# Designing a helical minibinder against FliJ

Our target, the flagellar protein FliJ from Anaerolinea thermolimosa: MSMPPAFSLQSVLDVRHNRVEALEIELGRLLAMQLNAQNLLAGLCETQKGLMNQLVEAQQGEIDLFKIRVLHDDLRVVGERMETVKEELSRLEMQIEKKRRDLVAARQEEETLQILRRKRLEAYQAEQARVEMAFQDDLYIAQAFRQRYQEI

Our starting binder, 63 residues long: MTAEEREIREMRYFIRTTRRLLRRYAASGGDNAEAQEILEQTLRFFQEFLREAERRYRRSRRR

The two are predicted to dock like this:
């Protein structure tokens, strides 16, 4: 069986496939960053709760103003860190949503060319089968013709 | 009771306790401006935390 002809749009298909792979890698990176940021925010929330409990305890009995000021400073720092992480999560959500849309579009573009390549291969194979059938039919006609004229 | 409902109730209790303590310092007539300032800041922290807990609770009930 002869090799089918090269797909004329193969270099375009390769580019589209590489784009899909690049988008998949970047989406994975963004999702990992999102998970890490979510875990950090959860840890900061737990730290905030712990500091709140210490603040409640520091108000019982005689009040230690120095300890309470330290707790206020710690709460301020934790709150600032939490806001920074919330901003990062907001940016990540926008980036992830965009990448998901880009990936869907890129996958559709690649699939369109994969379907075209498949159809061209099928058409080539169908034509090769047609050529072979015509060759076999010619052999039968030639053989039948020789037999008719050899017997007189 | 959910964990969110418990959190909200506990924070409301802390806010009320802090307000009571502030009223005691105001009524004492002594020089305790620093203690009052510190407790007012404590109250602001508890109030902000309560607002955040209430927002989380409302989001969970919308589902």
């Amino acid at each position: 069986m002869s090799m089918p002809p090269a797909f004329s749009l193969q270099s375009v298909l390769d580019v589209r496939h590489n784009r899909v792979e690049a988008l998949e890698i970047e989406l994975g990176r963004l999702l990992a960053m999102q998970l890490n940021a979510q875990n950090l925010l959860a840890g900061l929330c737990e730290t905030q709760k712990g500091l709140m409990n210490q603040l409640v305890e520091a108000q019982q009995g005689e009040i230690d103003l120095f300890k309470i000021r330290v707790l206020h400073d710690d709460l301020r720092v934790v709150g600032e860190r939490m806001e920074t992480v919330k901003e990062e999560l907001s940016r990540l959500e926008m980036q992830i949503e965009k990448k998901r849309r880009d990936l869907v579009a890129a996958r559709q573009e690649e699939e369109t060319l994969q379907i075209l390549r498949r159809k061209r291969l099928e058409a080539y194979q169908a034509e090769q089968a047609r050529v072979e059938m015509a060759f076999q039919d010619d052999l039968y006609i030639a053989q039948a013709f020789r037999q008719r004229y050899q017997e007189i | 009771m959910t964990a969110e409902e418990r959190e909200i109730r506990e924070m409301r209790y802390f806010i009320r306790t802090t307000r009571r303590l502030l009223r005691r310092y105001a009524a004492s007539g002594g020089d305790n401006a620093e203690a009052q300032e510190i407790l007012e800041q404590t109250l602001r922290f508890f109030q902000e935390f309560l607002r955040e807990a209430e927002r989380r609770y409302r989001r969970s009930r919308r589902r």

The site spans two target helices and the loop between them. Met52, Leu55, Val56 and Gln59 lie on the first helix, Ile63 in the loop, and Leu65, Ile68, Arg69, His72 and Leu75 on the second. The binder meets them with two helices of its own. Every effect we discuss comes from assessing a predicted interface, so structures and outcomes alike are computed, not measured. Each trial makes substitutions in the binder and is compared with the best design so far, the parent sequence.

Trial 1. We begin with F45I, on the binder's second helix, where Phe45 rests against target His72 and Leu75. The predicted annotation: affinity-enhancing, and we carry it forward. Ile45 keeps only His72, while binder Thr42 gains packing against target Gln59. Perhaps the shorter side chain lets the helix settle more comfortably.

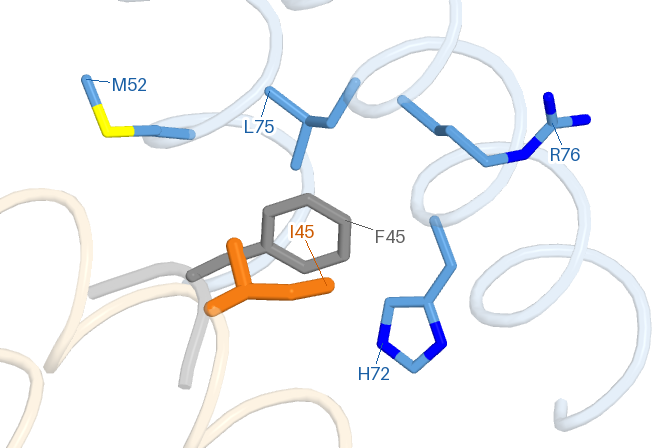
F45I near target Met52, His72, Leu75 and Arg76, with the old side chain gray, the new one orange and the target's residues blue. Only one of the repeated predictions is pictured each time, with dashes for its possible hydrogen bonds; only those that persist from model to model count as bonds in the text.

Trial 2. I45M replaces the isoleucine that now touches target His72. In this model, it appears to leave the binder far worse at binding, so Ile45 stays. No reliable docking emerges, leaving no new contacts to inspect. Methionine is hydrophobic too, but may be too flexible to brace this spot as isoleucine or phenylalanine can.

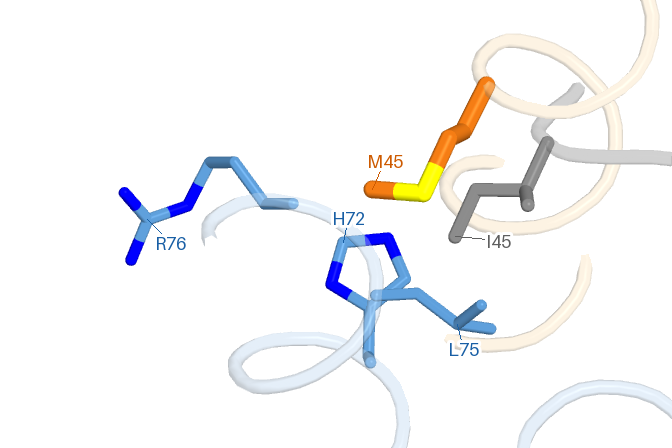
I45M beside target His72, Leu75 and Arg76.

Trial 3. Next door, F46L changes a ring that lies across target Met52, Leu55 and Val56. Here's my read of the prediction: probably a large loss in affinity, and we keep the parent sequence. The binder's placement becomes uncertain. Leucine may simply cover too little of this three-residue hydrophobic patch.

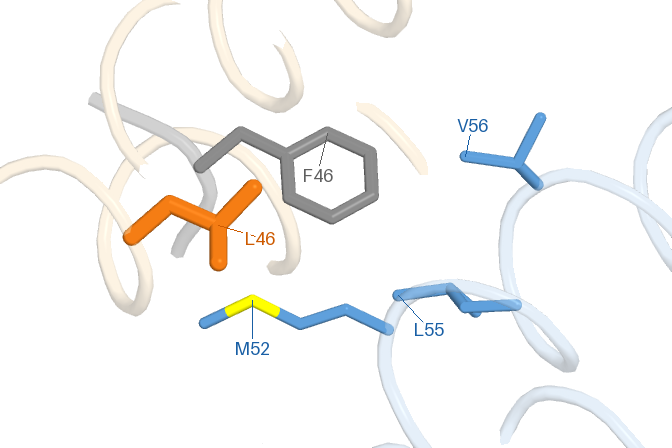
F46L against target Met52, Leu55 and Val56.

Trial 4. F46I offers the same target patch a different shape in place of Phe46. The computed annotation: strongly affinity-reducing, so it is dropped. Again there is no dependable pose. Two aliphatic replacements now suggest that this position needs the reach and flat face of the ring.

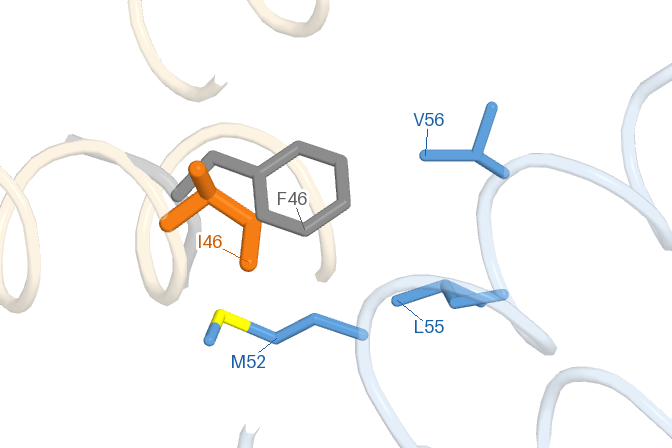
F46I, laid onto the parent's pose, with target Met52, Leu55 and Val56.

Trial 5. We combine T18Y, I38K, I45Y and F46W. Binder Thr18 hydrogen-bonds to target Gln59, Ile38 contacts Leu65, Ile68 and Arg69, Ile45 meets His72, and Phe46 covers the Met52 patch. In this model, the binder appears far worse at binding, and the set is discarded. It finds no convincing position. Three enlarged side chains could crowd the interface, and lysine brings positive charge near target Arg69, but we cannot separate these effects.

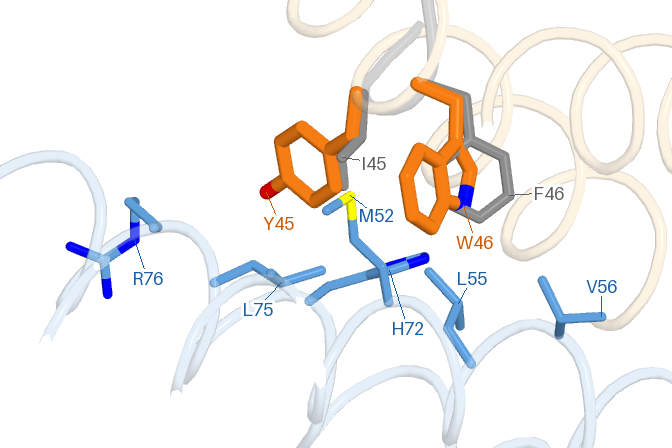
F46W and I45Y, laid onto the parent's pose, with target Met52, Leu55, Val56, His72, Leu75 and Arg76.

Trial 6. L39T shortens a binder leucine that leans on target Gln59 and Ile63. My read of the prediction: probably no real difference in affinity, so Leu39 remains. Thr39 only grazes Gln59, while binder Ile38 picks up target His72 and binder Arg56 reaches target Lys86. Either those contacts compensate or the leucine contributes little.

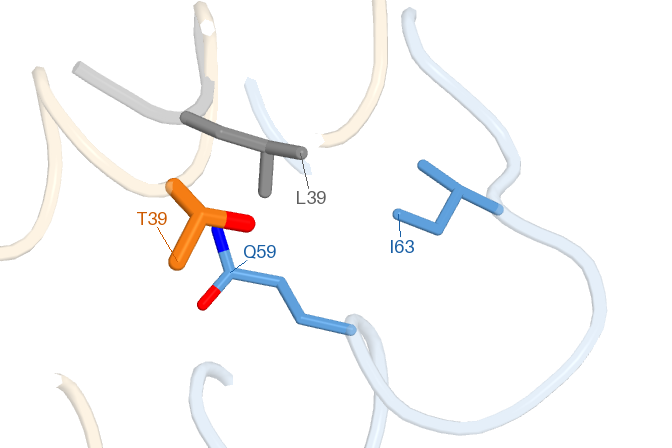
L39T near target Gln59 and Ile63.

Trial 7. T42S removes one methyl group. Binder Thr42 packs against target Leu55 and Gln59 and hydrogen-bonds to Gln59 and His72. The predicted annotation: affinity-enhancing, and Ser42 joins the parent sequence. Serine gives up the packing but keeps both hydrogen bonds. I infer that the hydroxyl, bridging the two target helices, is the useful part, and that it fits more easily without the methyl.

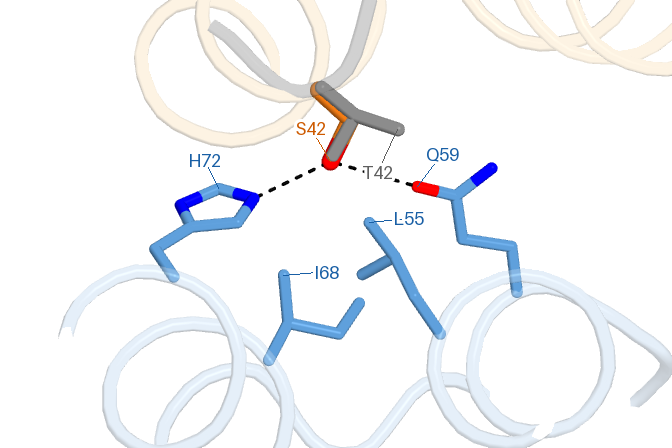
T42S among target Leu55, Gln59, Ile68 and His72.

Trial 8. Now take Y25L, E34Y, I38Q and L39Y. Binder Tyr25 touches target Ile63, Glu34 touches Leu65 and forms a salt bridge with Arg69, Ile38 contacts Leu65, Ile68 and Arg69, and Leu39 meets Gln59. The modelled binder appears much worse at binding, and we keep none of them. Its docking is unresolved. Removing the acid and making position 38 polar are both plausible causes.

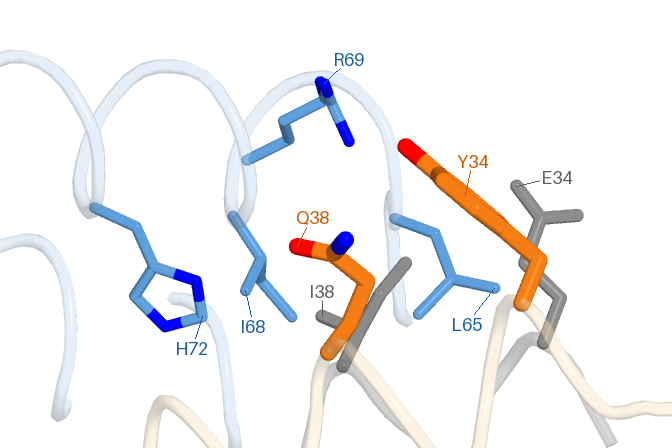
I38Q and E34Y with target Leu65, Ile68, Arg69 and His72.

Trial 9. L21W, A35F, I38R and Q41N come together. Binder Leu21 lies against target Gln59 and Ile63, Ala35 against Leu65, Ile38 against Leu65, Ile68 and Arg69, and Gln41 against His72. My read: probably a steep loss in predicted affinity, so the parent sequence stands. No trustworthy complex forms. The two new rings may lack room, and the arginine may repel target Arg69.

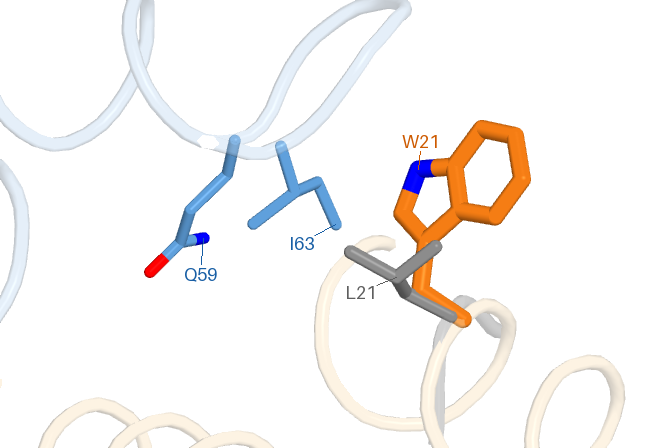
L21W, laid onto the parent's pose, near target Gln59 and Ile63.

Trial 10. We make Y13R, L22Q, I38L and F49S. Binder Tyr13 and Leu22 have no consistent target contact, Ile38 has its same three partners, and Phe49 rests on target Gln48 and Met52. The computed annotation: affinity-enhancing, and all four go forward. Arg13 and Gln22 still make no lasting contact, Leu38 adds target His72, and Ser49 retains Met52. Binder Phe14 gains target Met52 and Asn53 and Ile45 gains Leu75, though Ala35 loses Leu65. Leucine may fill its site better, but the credit belongs to the group.

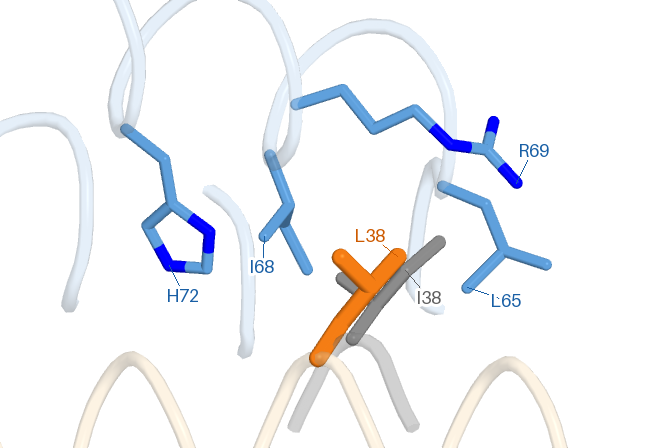
I38L among target Leu65, Ile68, Arg69 and His72.

Trial 11. Consider E10D, A35L, L38N and Q41H. Binder Glu10 and Ala35 just brush target Asn53 and Leu65, respectively; Leu38 contacts Leu65, Ile68, Arg69 and His72; and Gln41 lies against His72. In this model, binding appears far weaker, so we set them aside. The pose is too uncertain to interpret. Polar asparagine facing target Leu65 and Ile68 is one suspect among four.

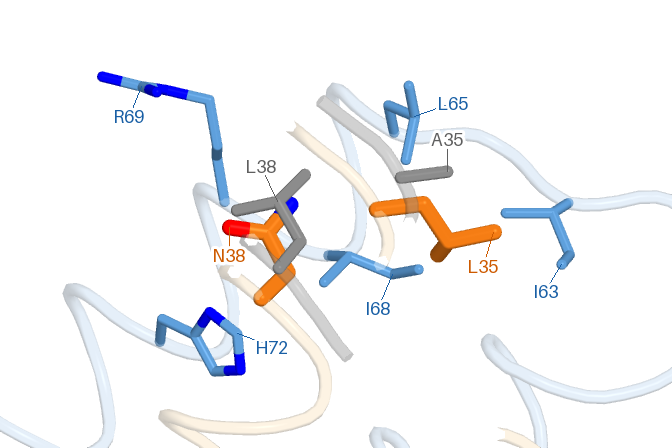
L38N and A35L with target Ile63, Leu65, Ile68, Arg69 and His72.

Trial 12. L38H alone changes the leucine nestled among target Leu65, Ile68, Arg69 and His72. My read of the prediction: probably a large drop in affinity, and Leu38 stays. His38 keeps three partners but loses Arg69, and binder Thr18 loses its hydrogen bond to target Gln59. A rigid, polar ring seems a poor match for this largely hydrophobic site, even while touching most of it.

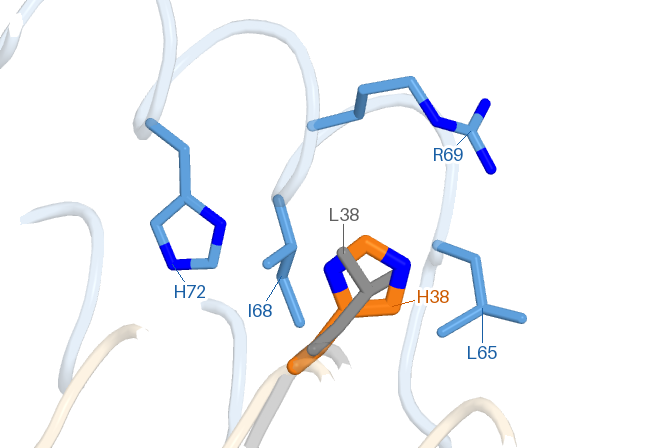
L38H among target Leu65, Ile68, Arg69 and His72.

Trial 13. Next come E34L, L39K and S42N. Binder Glu34 packs against target Leu65 and Arg69 and pairs with the latter's charge, Leu39 meets Gln59, and Ser42 touches Leu55 while hydrogen-bonding to Gln59 and His72. The predicted annotation: strongly affinity-reducing, so none is retained. The binder has no well-defined placement. Leucine cannot make the salt bridge, and asparagine may be too large for serine's slot; either could matter.

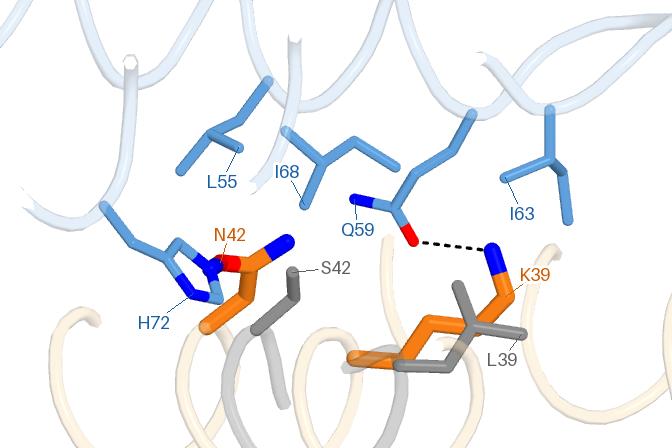
S42N and L39K with target Leu55, Gln59, Ile63, Ile68 and His72.

Trial 14. E7D, T17A and L21A trim the binder's first helix. Glu7 has no regular partner, Thr17 skims target Val56, and Leu21 lies against Gln59 and Ile63. In this model, the binder appears better at binding, and this becomes the parent sequence. Asp7 forms a salt bridge with target Lys49, Ala17 still skims Val56, and Ala21 keeps Gln59. Binder Arg13 and Gln41 gain hydrogen bonds to target Asn53 and His72, respectively, while Glu34, Ile45 and Ser49 each shed a packing contact. Smaller side chains may let the polar groups approach, though no substitution is isolated.

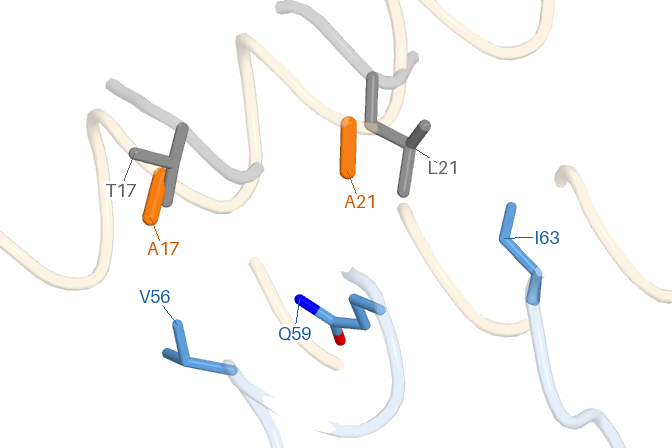
L21A and T17A near target Val56, Gln59 and Ile63.

Trial 15. We try R13H, L38V, Q41L and S49N. Binder Arg13 and Gln41 hold those two hydrogen bonds, Leu38 has its four partners, and Ser49 grazes target Met52. My read: probably no real change in predicted affinity, so the parent sequence is unchanged. Both bonds go, although Leu41 still touches target His72, which Val38 no longer reaches. Asn49 packs against target Met52 and hydrogen-bonds to Gln48, and binder Arg24 and Tyr25 bond to the backbone of target Gly61 and Ile63. Gains and losses may cancel.

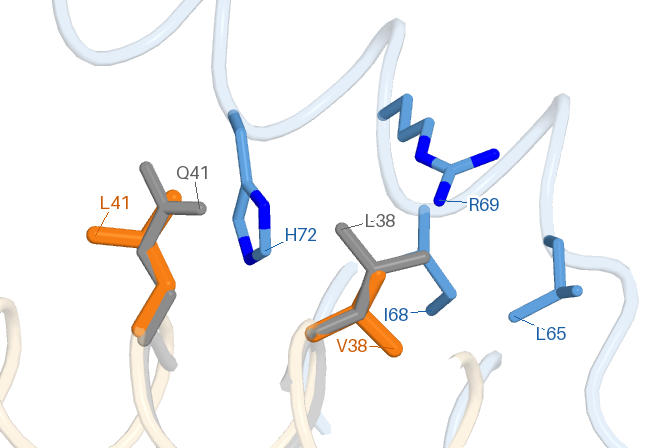
L38V and Q41L with target Leu65, Ile68, Arg69 and His72.

Trial 16. Here we have E10R, A35S, L39F and F46P. Binder Glu10 brushes target Asn53, Ala35 meets Leu65, Leu39 meets Gln59 and Ile63, and Phe46 covers Met52, Leu55 and Val56. The computed annotation: strongly affinity-reducing, and the set is dropped. The binder shifts: Pro46 retains only target Met52, Arg10 sits near the like charge of target Lys49, Ser35 loses steady contact, and Phe39 makes only glancing ones. Proline both removes the ring and tends to disrupt helices, making it a likely contributor.

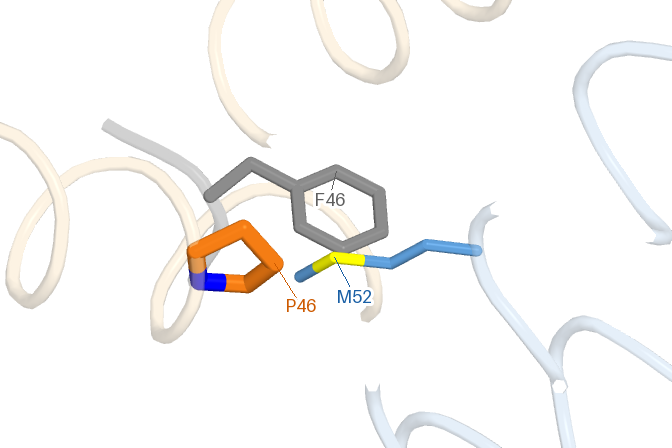
F46P beside target Met52, with the old binder laid onto the new pose.

Trial 17. L39Y puts a ring where binder Leu39 touches target Gln59 and Ile63. In this model, the binder appears no better or worse at binding, so we keep leucine. Tyr39 holds both contacts; binder Ile45 gains target Leu75 and Ser42 loses Leu55. Since threonine is also neutral, this position seems tolerant, and tyrosine alone probably does not explain trial 8.

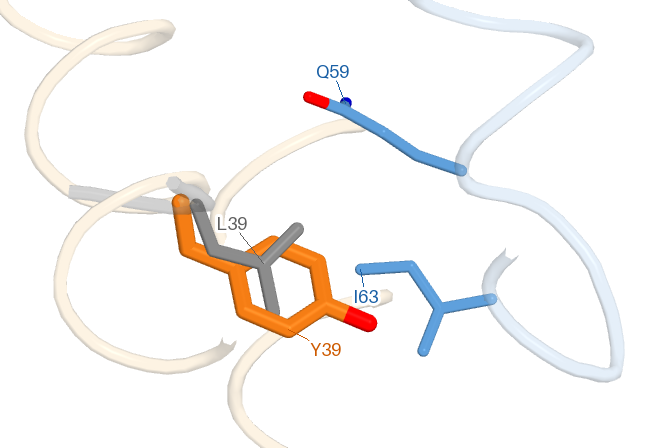
L39Y near target Gln59 and Ile63.

The best design is the one from trial 14, with a confidently modelled interface and predicted binding far better than at the start: MTAEERDIREMRRFIRATRRAQRRYAASGGDNAEAQELLEQSLRIFQESLREAERRYRRSRRR

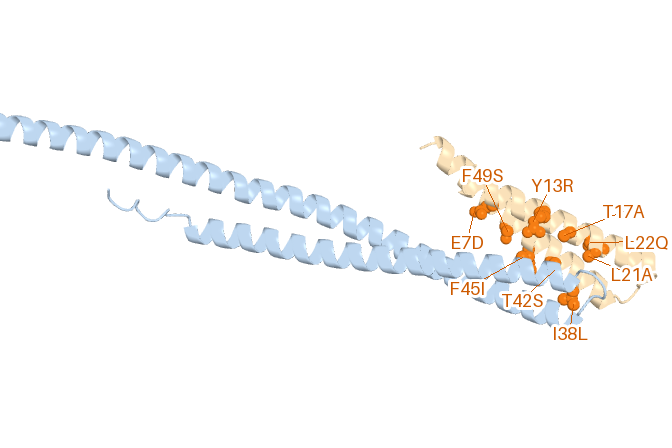
The final complex, with the target pale blue, the binder pale orange and side chains that differ from the start as orange spheres.

So what does this target want? The predictions favor two hydrophobic anchors on the binder: phenylalanine at 46, over target Met52, Leu55 and Val56, and an aliphatic residue at 38, leucine in the best design, against Leu65, Ile68, Arg69 and His72. Between them, they favor serine at 42, bridging target Gln59 and His72, and isoleucine at 45. Binder position 39 is more forgiving.

The best model also has binder Phe14 on target Met52, Asn53 and Val56, Thr18 hydrogen-bonded to Gln59, alanines at 17 and 21, and acids at 7 and 34 facing target Lys49 and Arg69. None of these is tested alone.

The predictions argue most directly against leucine or isoleucine at 46, methionine at 45 and histidine at 38. Other polar or charged residues at 38, proline or tryptophan at 46, and loss of the acid at 34 also look unfavorable, though that evidence comes only from combined substitutions.